Researcher: The starting design is an antibody Fv against a DUF7574 domain-containing protein from Streptomyces.

Target: MSYDTNVYYNPGATGLTTVGEVDTDGGYGFDMLVVWQRDEDGALFWATDSGCSCPSPFDACNSPDDLTAITNVREFSSAARGWFREQYSPSMDNRDALERLIRKVQRLAKKLEAAA

Starting design: VH: QVQLTESGPGLVAPSQSLSITCTVSGFSLTKFDIHWVRQPPGKGLEWLVVILATGVPYYNSALKSRLSISKDNSKSQVFLKMNSLQTDDTAMYYCARLRTRDYWGQGTTLTVSS VL: DIELTQSPATLSVTPGDSVSLSCRASQSVNYGLHWYQQKSHESPRLLIKYADDLMSGIPSRFSGSGSGTDFTLSINSVETEDFGMYFCQQGYNYPWTFGGGTKLEIK

Structure prediction before any mutation:
Amino acid sequence: MSYDTNVYYNPGATGLTTVGEVDTDGGYGFDMLVVWQRDEDGALFWATDSGCSCPSPFDACNSPDDLTAITNVREFSSAARGWFREQYSPSMDNRDALERLIRKVQRLAKKLEAAA
Amino acid sequence: QVQLTESGPGLVAPSQSLSITCTVSGFSLTKFDIHWVRQPPGKGLEWLVVILATGVPYYNSALKSRLSISKDNSKSQVFLKMNSLQTDDTAMYYCARLRTRDYWGQGTTLTVSS
Amino acid sequence: DIELTQSPATLSVTPGDSVSLSCRASQSVNYGLHWYQQKSHESPRLLIKYADDLMSGIPSRFSGSGSGTDFTLSINSVETEDFGMYFCQQGYNYPWTFGGGTKLEIK
């Protein structure tokens, strides 16, 4: 029996743990940014996805290979803030959530570097 | 606005089957998973089942043989069925959307009594 | 299944006290641990997701910490509206599980 290996809906099946997410859509479509950590080594990954109603988020993403590795936290922070500026209906709550996620990624990346 | 509402039979005899419906509005069942959680009187929360946005279900291990879940995306409805009811299935039953931000129904009480 | 053990079962405090509630997982859940509050006759409410992400609209006196197997919910200067039940929940692997809860009550 096979189960869904989609990184967004069932990240544990792909060796990933969700660290945080931001979704700027109202619930019928999606426009989101997600960060994952790989269970094995703590490496960080992110992706964005957007769509109109019907298709599920990240429907083609089934492993870390389908995501973008975070190897430079400043580049990630810049890209994430750039993504947010282009959102259709941003809110202060979503802006605050994004900034909290960026700070969490900074902490996790520093911790990963220290362990190396 | 996001809303979830449970509806069920209220009172059922032992050994019979339960059917509860969760009706949602304000979001798409093709985007969000729907969870069922129950709470016996005076006790904690027990996770029962999810139906993923994709339609894939996952069940509580102890209850898996008695549970089934399905949905109708076009009607915005999720259906929970539980067989072979016993008195310790007496509880408040919630449906919830727990991804990103949580939304809970108000719950529907099931009493299993002879 | 991943078992979550909450302690203490009951915590009696006076408003203004600061408290910590513990949740221990039987195996690592990384950051996939969430905290809920439930007041009498109400549905649960998410306070913190992914171990330390405070939800919008939740007072800053609440905070979460930990990763892996040991997690803490802290409340700085408990207020009268904070009394009720607190549950941890792991969303790392299906089947999801809740802890048994901690009751926060007035001394």

How does it sit?

Modeller: The heavy chain meets target loop residues Asp4, Tyr8 and Tyr9. The light chain covers the strand from Thr17 to Glu21 and reaches helical Lys104 and Leu108. All structures and outcomes here come from computation, not experiment. Numbering runs sequentially along each chain; binder residues are marked heavy or light, and the rest are the target's.

Researcher: Heavy Arg99, in CDR-H3, packs against Tyr8 and hydrogen-bonds to its backbone. Does p.Arg99Lys weaken predicted binding?

Modeller: Yes, it does. Lysine keeps both contacts and adds Tyr9, so the contacts don't explain the decline. The starting design remains the current lead.

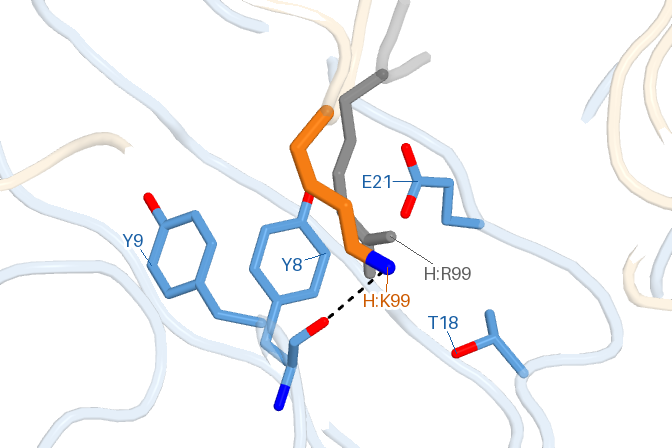
Heavy p.Arg99Lys near Tyr8 and Tyr9, with the old side chain gray, the new one orange and target residues blue. In every panel, a dashed line is a polar contact in that particular model; some don't hold up in repeat predictions, and the text doesn't count them.

Researcher: Consider heavy p.Arg99Lys with heavy p.Tyr58Gly and light p.Asp52Tyr. Heavy Tyr58 grazes Tyr3, Asp4 and Asn10; light Asp52 forms salt bridges with Lys104 and Arg107. Does this weaken the interaction?

Modeller: Yes, the modelled interaction is much weaker. Light Tyr52 packs against Lys104 without the salt bridges, and heavy Gly58 only brushes Tyr3. Lost charge pairing may contribute, but the mutations' effects can't be separated.

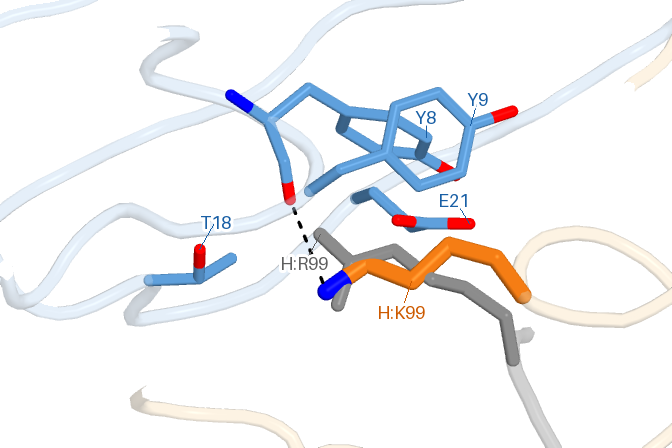
Heavy p.Arg99Lys in the combined variant, near Tyr8 and Tyr9.

Researcher: Light Asn30, in CDR-L1, hydrogen-bonds to Thr17 and Asp39. I'm tempted to drop p.Asn30Gly from the panel. Would I miss a better binder?

Modeller: Yes, keep it; predicted binding improves, making it the current lead. Glycine hardly reaches Thr17, but heavy Asp33 gains a hydrogen bond to Tyr9 and heavy Arg99 packs against Met32. Removing the side chain may let the whole Fv settle better.

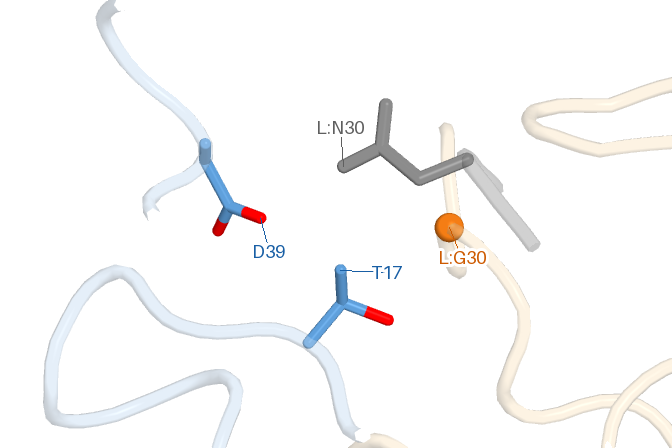
Light p.Asn30Gly beside Thr17 and Asp39.

Researcher: Light Val29 skims Thr17, light Tyr31 lies against Thr17, Val19, Lys104 and Leu108, and light Tyr94 against Tyr9 and Asn10. Do p.Val29Thr, p.Tyr31Lys and p.Tyr94Val together undermine the current lead?

Modeller: Yes, predicted binding falls. Light Lys31 only grazes the strand and light Val94 loses Tyr9. Reduced aromatic packing is a possible cause, though no mutation is isolated.

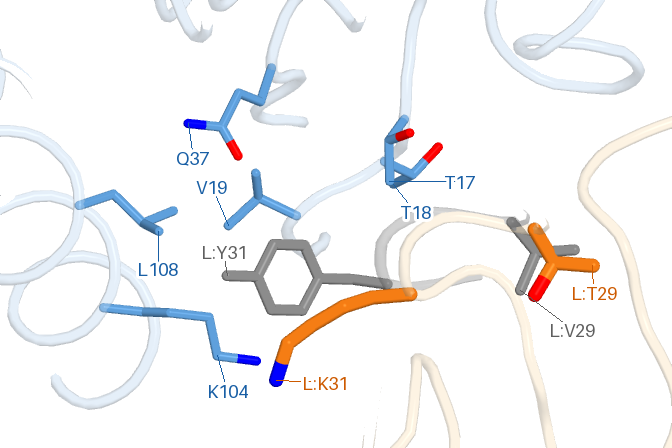
Light p.Tyr31Lys and p.Val29Thr near Thr17, Val19, Lys104 and Leu108.

Researcher: Does replacing that same light Tyr31 alone, with p.Tyr31Arg, weaken binding?

Modeller: No, it is predicted to strengthen it, and this becomes the current lead. Light Arg31 hydrogen-bonds to Thr17 through its own backbone, yet loses the ring's packing and puts positive charge near Lys104. The contacts don't readily explain the gain.

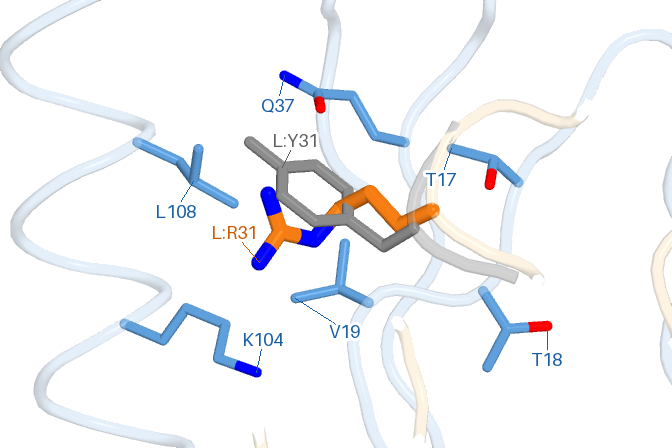
Light p.Tyr31Arg near Thr17, Val19, Lys104 and Leu108.

Researcher: Heavy Ala53 brushes Pro55 and Ser56. Light Tyr50, in CDR-L2, covers Thr18 through Glu21 and hydrogen-bonds to Glu21; light Ser56 bonds to Asp93. Does heavy p.Ala53Tyr with light p.Tyr50Trp and p.Ser56Asn weaken the interaction?

Modeller: Yes, greatly, in the prediction. Heavy Tyr53 gains packing on Ser53, Ser56 and Pro57, and light Asn56 retains Asp93. However, light Trp50 loses Glu21 and heavy Thr100 loses its bond to Asp23. Those losses may outweigh the added packing.

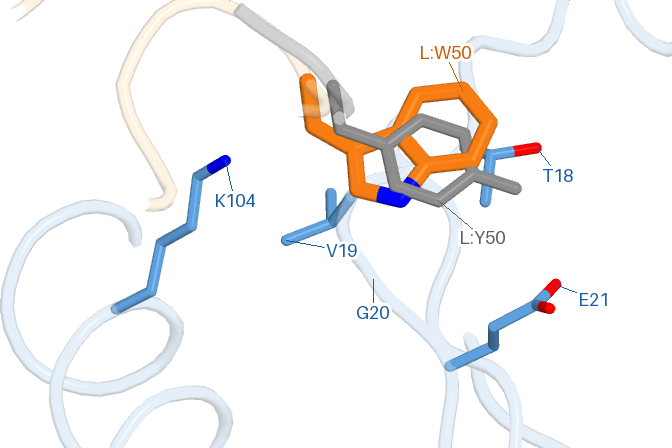
Light p.Tyr50Trp beside Thr18, Val19, Gly20 and Glu21.

Researcher: Light Tyr94, in CDR-L3, rests on Tyr9 and Asn10. Would dropping p.Tyr94Phe mean missing a better binder?

Modeller: No, drop it; computed binding declines. Phenylalanine keeps the packing and the backbone hydrogen bond to Asn10. The hydroxyl seems to matter for a reason the contacts don't show.

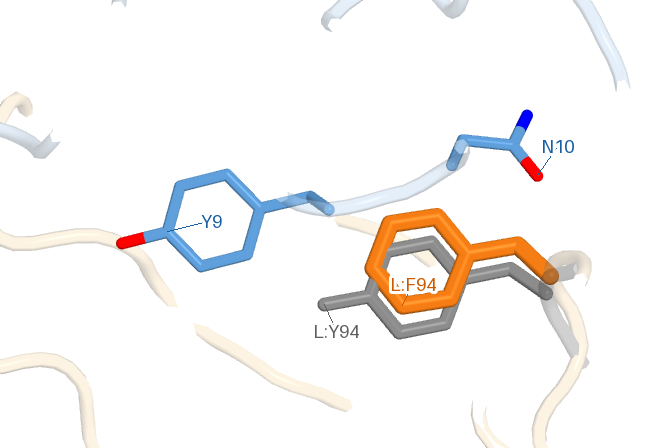
Light p.Tyr94Phe beside Tyr9 and Asn10.

Researcher: Light Gly30 has only faint contact with Thr17. Does p.Gly30Arg undermine what the current lead does well?

Modeller: Yes, predicted binding drops sharply. Arginine forms a salt bridge with Asp39, but heavy Asp33, Arg99 and Thr100 all lose hydrogen bonds. Bulk here probably disturbs the fit across the interface.

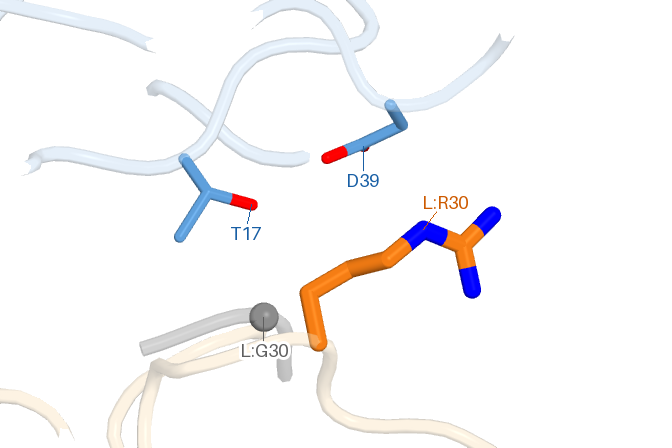
Light p.Gly30Arg beside Thr17 and Asp39.

Researcher: Light Asn93 packs against Gly12 and hydrogen-bonds to its backbone. Does p.Asn93His weaken binding?

Modeller: No, predicted binding looks unaffected, and the current lead stays. Histidine trades the hydrogen bond for packing across Gly12 and Ala13, apparently an even exchange.

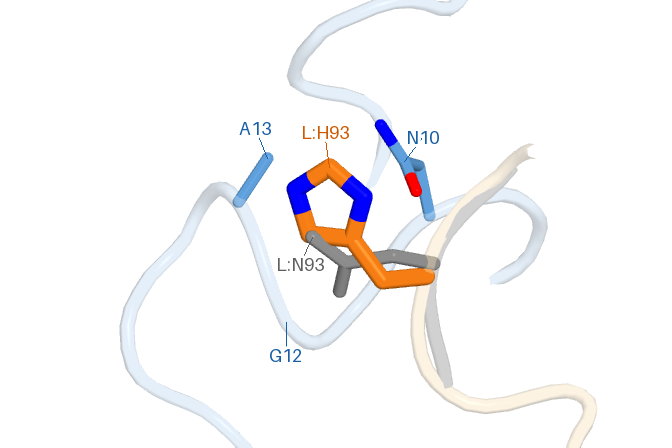
Light p.Asn93His near Asn10, Gly12 and Ala13.

Researcher: Heavy Tyr58 now hydrogen-bonds to Tyr3 and Asp4, heavy Arg99 contacts Tyr8, Gly29, Phe30 and Pro57, and light Tyr50 holds the strand. Do heavy p.Tyr58His and p.Arg99Ile with light p.Tyr50Gln weaken the interaction?

Modeller: Yes, the prediction is far worse. No reliable pose emerges, so new contacts can't be described. Changing three well-connected residues together may remove too much support.

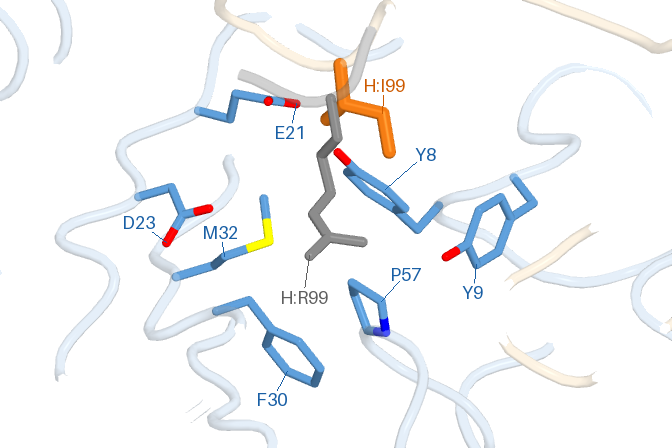
Heavy p.Arg99Ile, with the variant laid onto the earlier pose, near Tyr8, Phe30 and Pro57.

Researcher: Back at light Gly30, which skims Thr17, would I miss a better binder by skipping p.Gly30His?

Modeller: No, modelled binding declines. Histidine packs against Asp39, but the pose shifts and the heavy chain loses contacts with Tyr3, Tyr9 and Tyr28. Like asparagine and arginine, it appears to need more room than this spot comfortably offers.

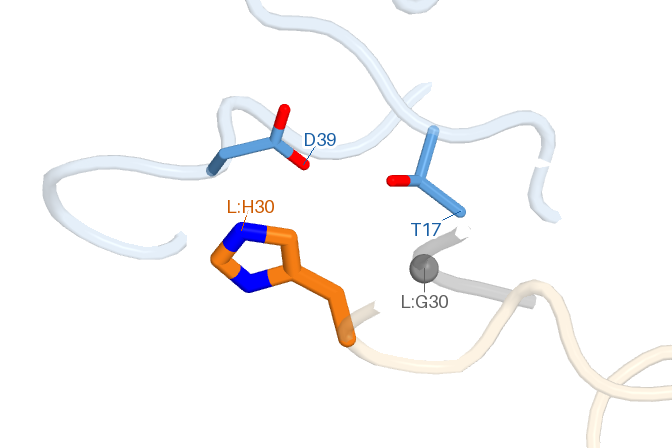
Light p.Gly30His beside Thr17 and Asp39.

Researcher: Light Tyr92 packs against Gly12 and Thr17 and hydrogen-bonds to Asp39. Does p.Tyr92Phe undermine the current lead?

Modeller: No, it keeps pace in the prediction, without replacing it. The Asp39 bond goes, but the ring adds Pro11, and a backbone bond to Gly12 persists. This hydroxyl seems dispensable.

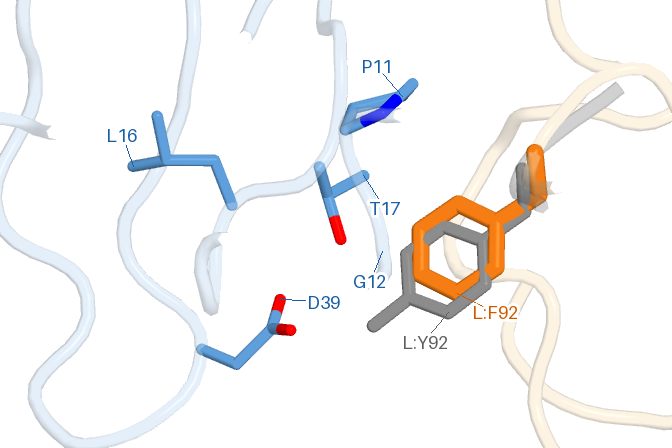
Light p.Tyr92Phe near Pro11, Gly12, Thr17 and Asp39.

Researcher: Light Gly91, in CDR-L3, just grazes Pro11. Does p.Gly91Asp weaken binding?

Modeller: Yes, predicted binding is much weaker. Aspartate finds no stable target contact, while heavy-chain bonds to Tyr3 and Tyr9 disappear. An unpartnered negative charge may unsettle the neighbouring loops.

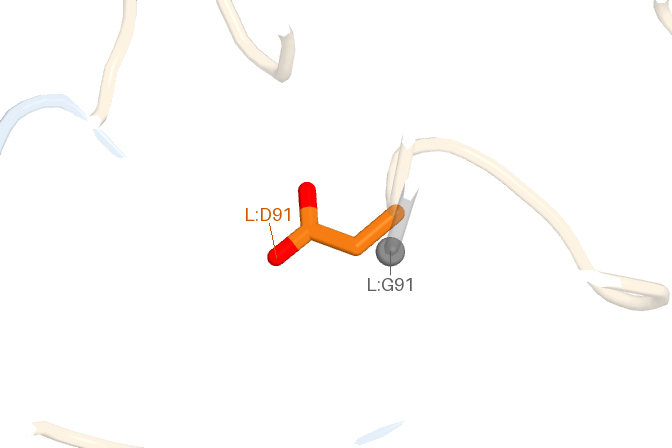
Light p.Gly91Asp, with no target residue close enough to draw.

Researcher: Now combine light p.Gly91Asp with heavy p.Tyr58Phe and light p.Arg31Ile. The old residues touch Pro11, Tyr3 and Asp4, and Thr17, respectively. Does the interaction weaken?

Modeller: Yes, the computed loss is large. The pose shifts, heavy Phe58 meets Asn10 instead, and light Ile31 hardly reaches Thr17 or Lys104. Light Asp91 is very costly alone, so this says little about the other two.

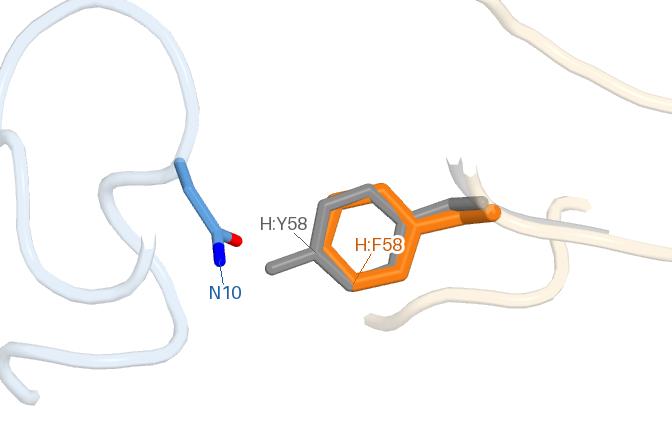
Heavy p.Tyr58Phe near Asn10, with the old binder laid onto the new pose.

Researcher: Light Tyr50 spans Thr18 through Glu21. Would leaving out p.Tyr50Leu cost me a better binder?

Modeller: No, leave it out; predicted binding falls. Leucine keeps Thr18 and Gly20 but loses Val19 and Glu21. Tyrosine probably suits this strand because its flat ring covers it while its hydroxyl reaches the carboxylate.

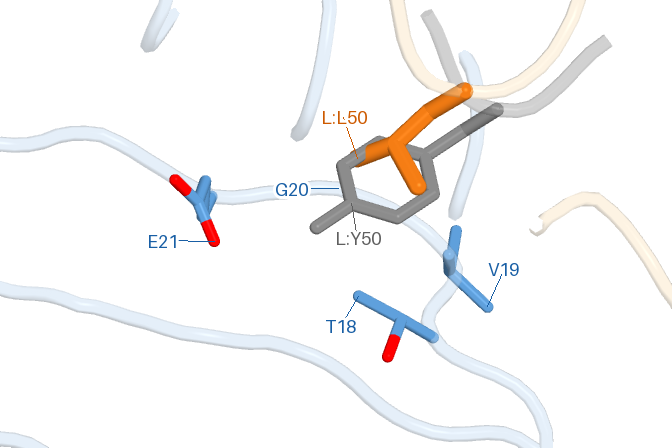
Light p.Tyr50Leu beside Thr18, Val19, Gly20 and Glu21.

Researcher: Light Arg31 bonds through its backbone to Thr17, light Gly32 brushes Thr17, and light Gly91 brushes Pro11. Do p.Arg31Phe, p.Gly32Asn and p.Gly91Asn undermine the current lead?

Modeller: No, they build on it in the prediction and are carried forward. Light Phe31 packs against Thr17, Val19, Lys104 and Leu108, removing the like-charge pairing. Light Asn32 hydrogen-bonds to Thr18's side chain and backbone, while light Asn91 still only grazes Pro11. Packing and new bonds plausibly outweigh a lost salt bridge between light Lys49 and Glu21, but no mutation earns individual credit.

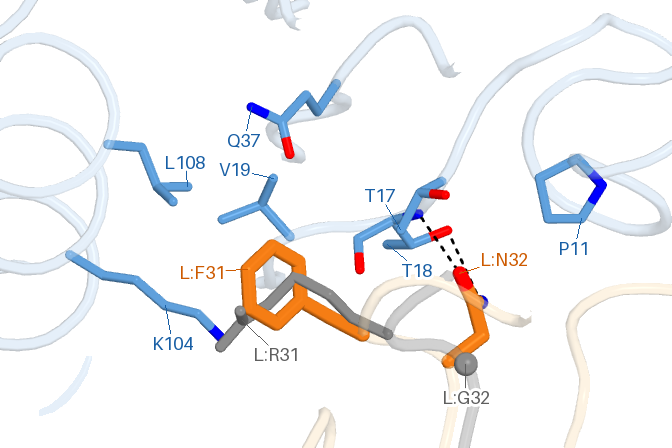
Light p.Arg31Phe and p.Gly32Asn near Thr17, Thr18, Val19, Lys104 and Leu108.

Researcher: Which design is best overall?

Modeller: That last variant, carrying light p.Asn30Gly, p.Tyr31Phe, p.Gly32Asn and p.Gly91Asn relative to the start. It is predicted to bind far better than the starting design, with a confidently modelled interface.

Final design: VH: QVQLTESGPGLVAPSQSLSITCTVSGFSLTKFDIHWVRQPPGKGLEWLVVILATGVPYYNSALKSRLSISKDNSKSQVFLKMNSLQTDDTAMYYCARLRTRDYWGQGTTLTVSS VL: DIELTQSPATLSVTPGDSVSLSCRASQSVGFNLHWYQQKSHESPRLLIKYADDLMSGIPSRFSGSGSGTDFTLSINSVETEDFGMYFCQQNYNYPWTFGGGTKLEIK

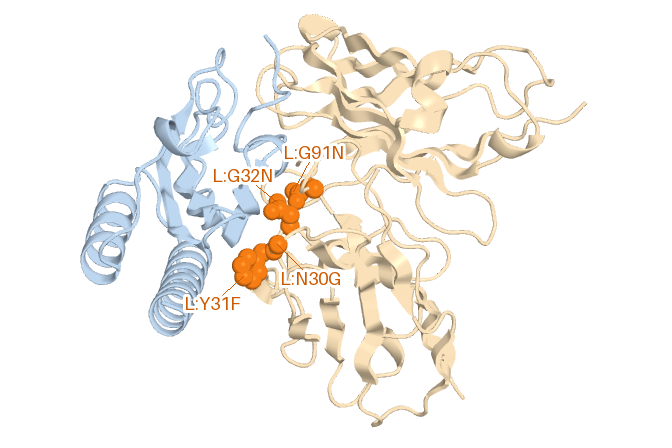
The final complex, with the target pale blue, the binder pale orange and side chains that differ from the start as orange spheres.

Researcher: What does this target want from a binder?

Modeller: The predictions favor tyrosine at light 50 along the strand, tyrosine at light 94 against Tyr9 and Asn10, and arginine over lysine at heavy 99 by Tyr8. They favor glycine at light 30 and, as a set, phenylalanine at light 31 with asparagines at light 32 and 91. Heavy Tyr58 and light Asp52 supply hydrogen bonds and a salt bridge, though neither is varied alone. Light 92 tolerates phenylalanine, and light 93 histidine.

They disfavor bulk at light 30, even when it gains a salt bridge, and aspartate at light 91. A new local contact appears to be worth little if it unseats the other chain.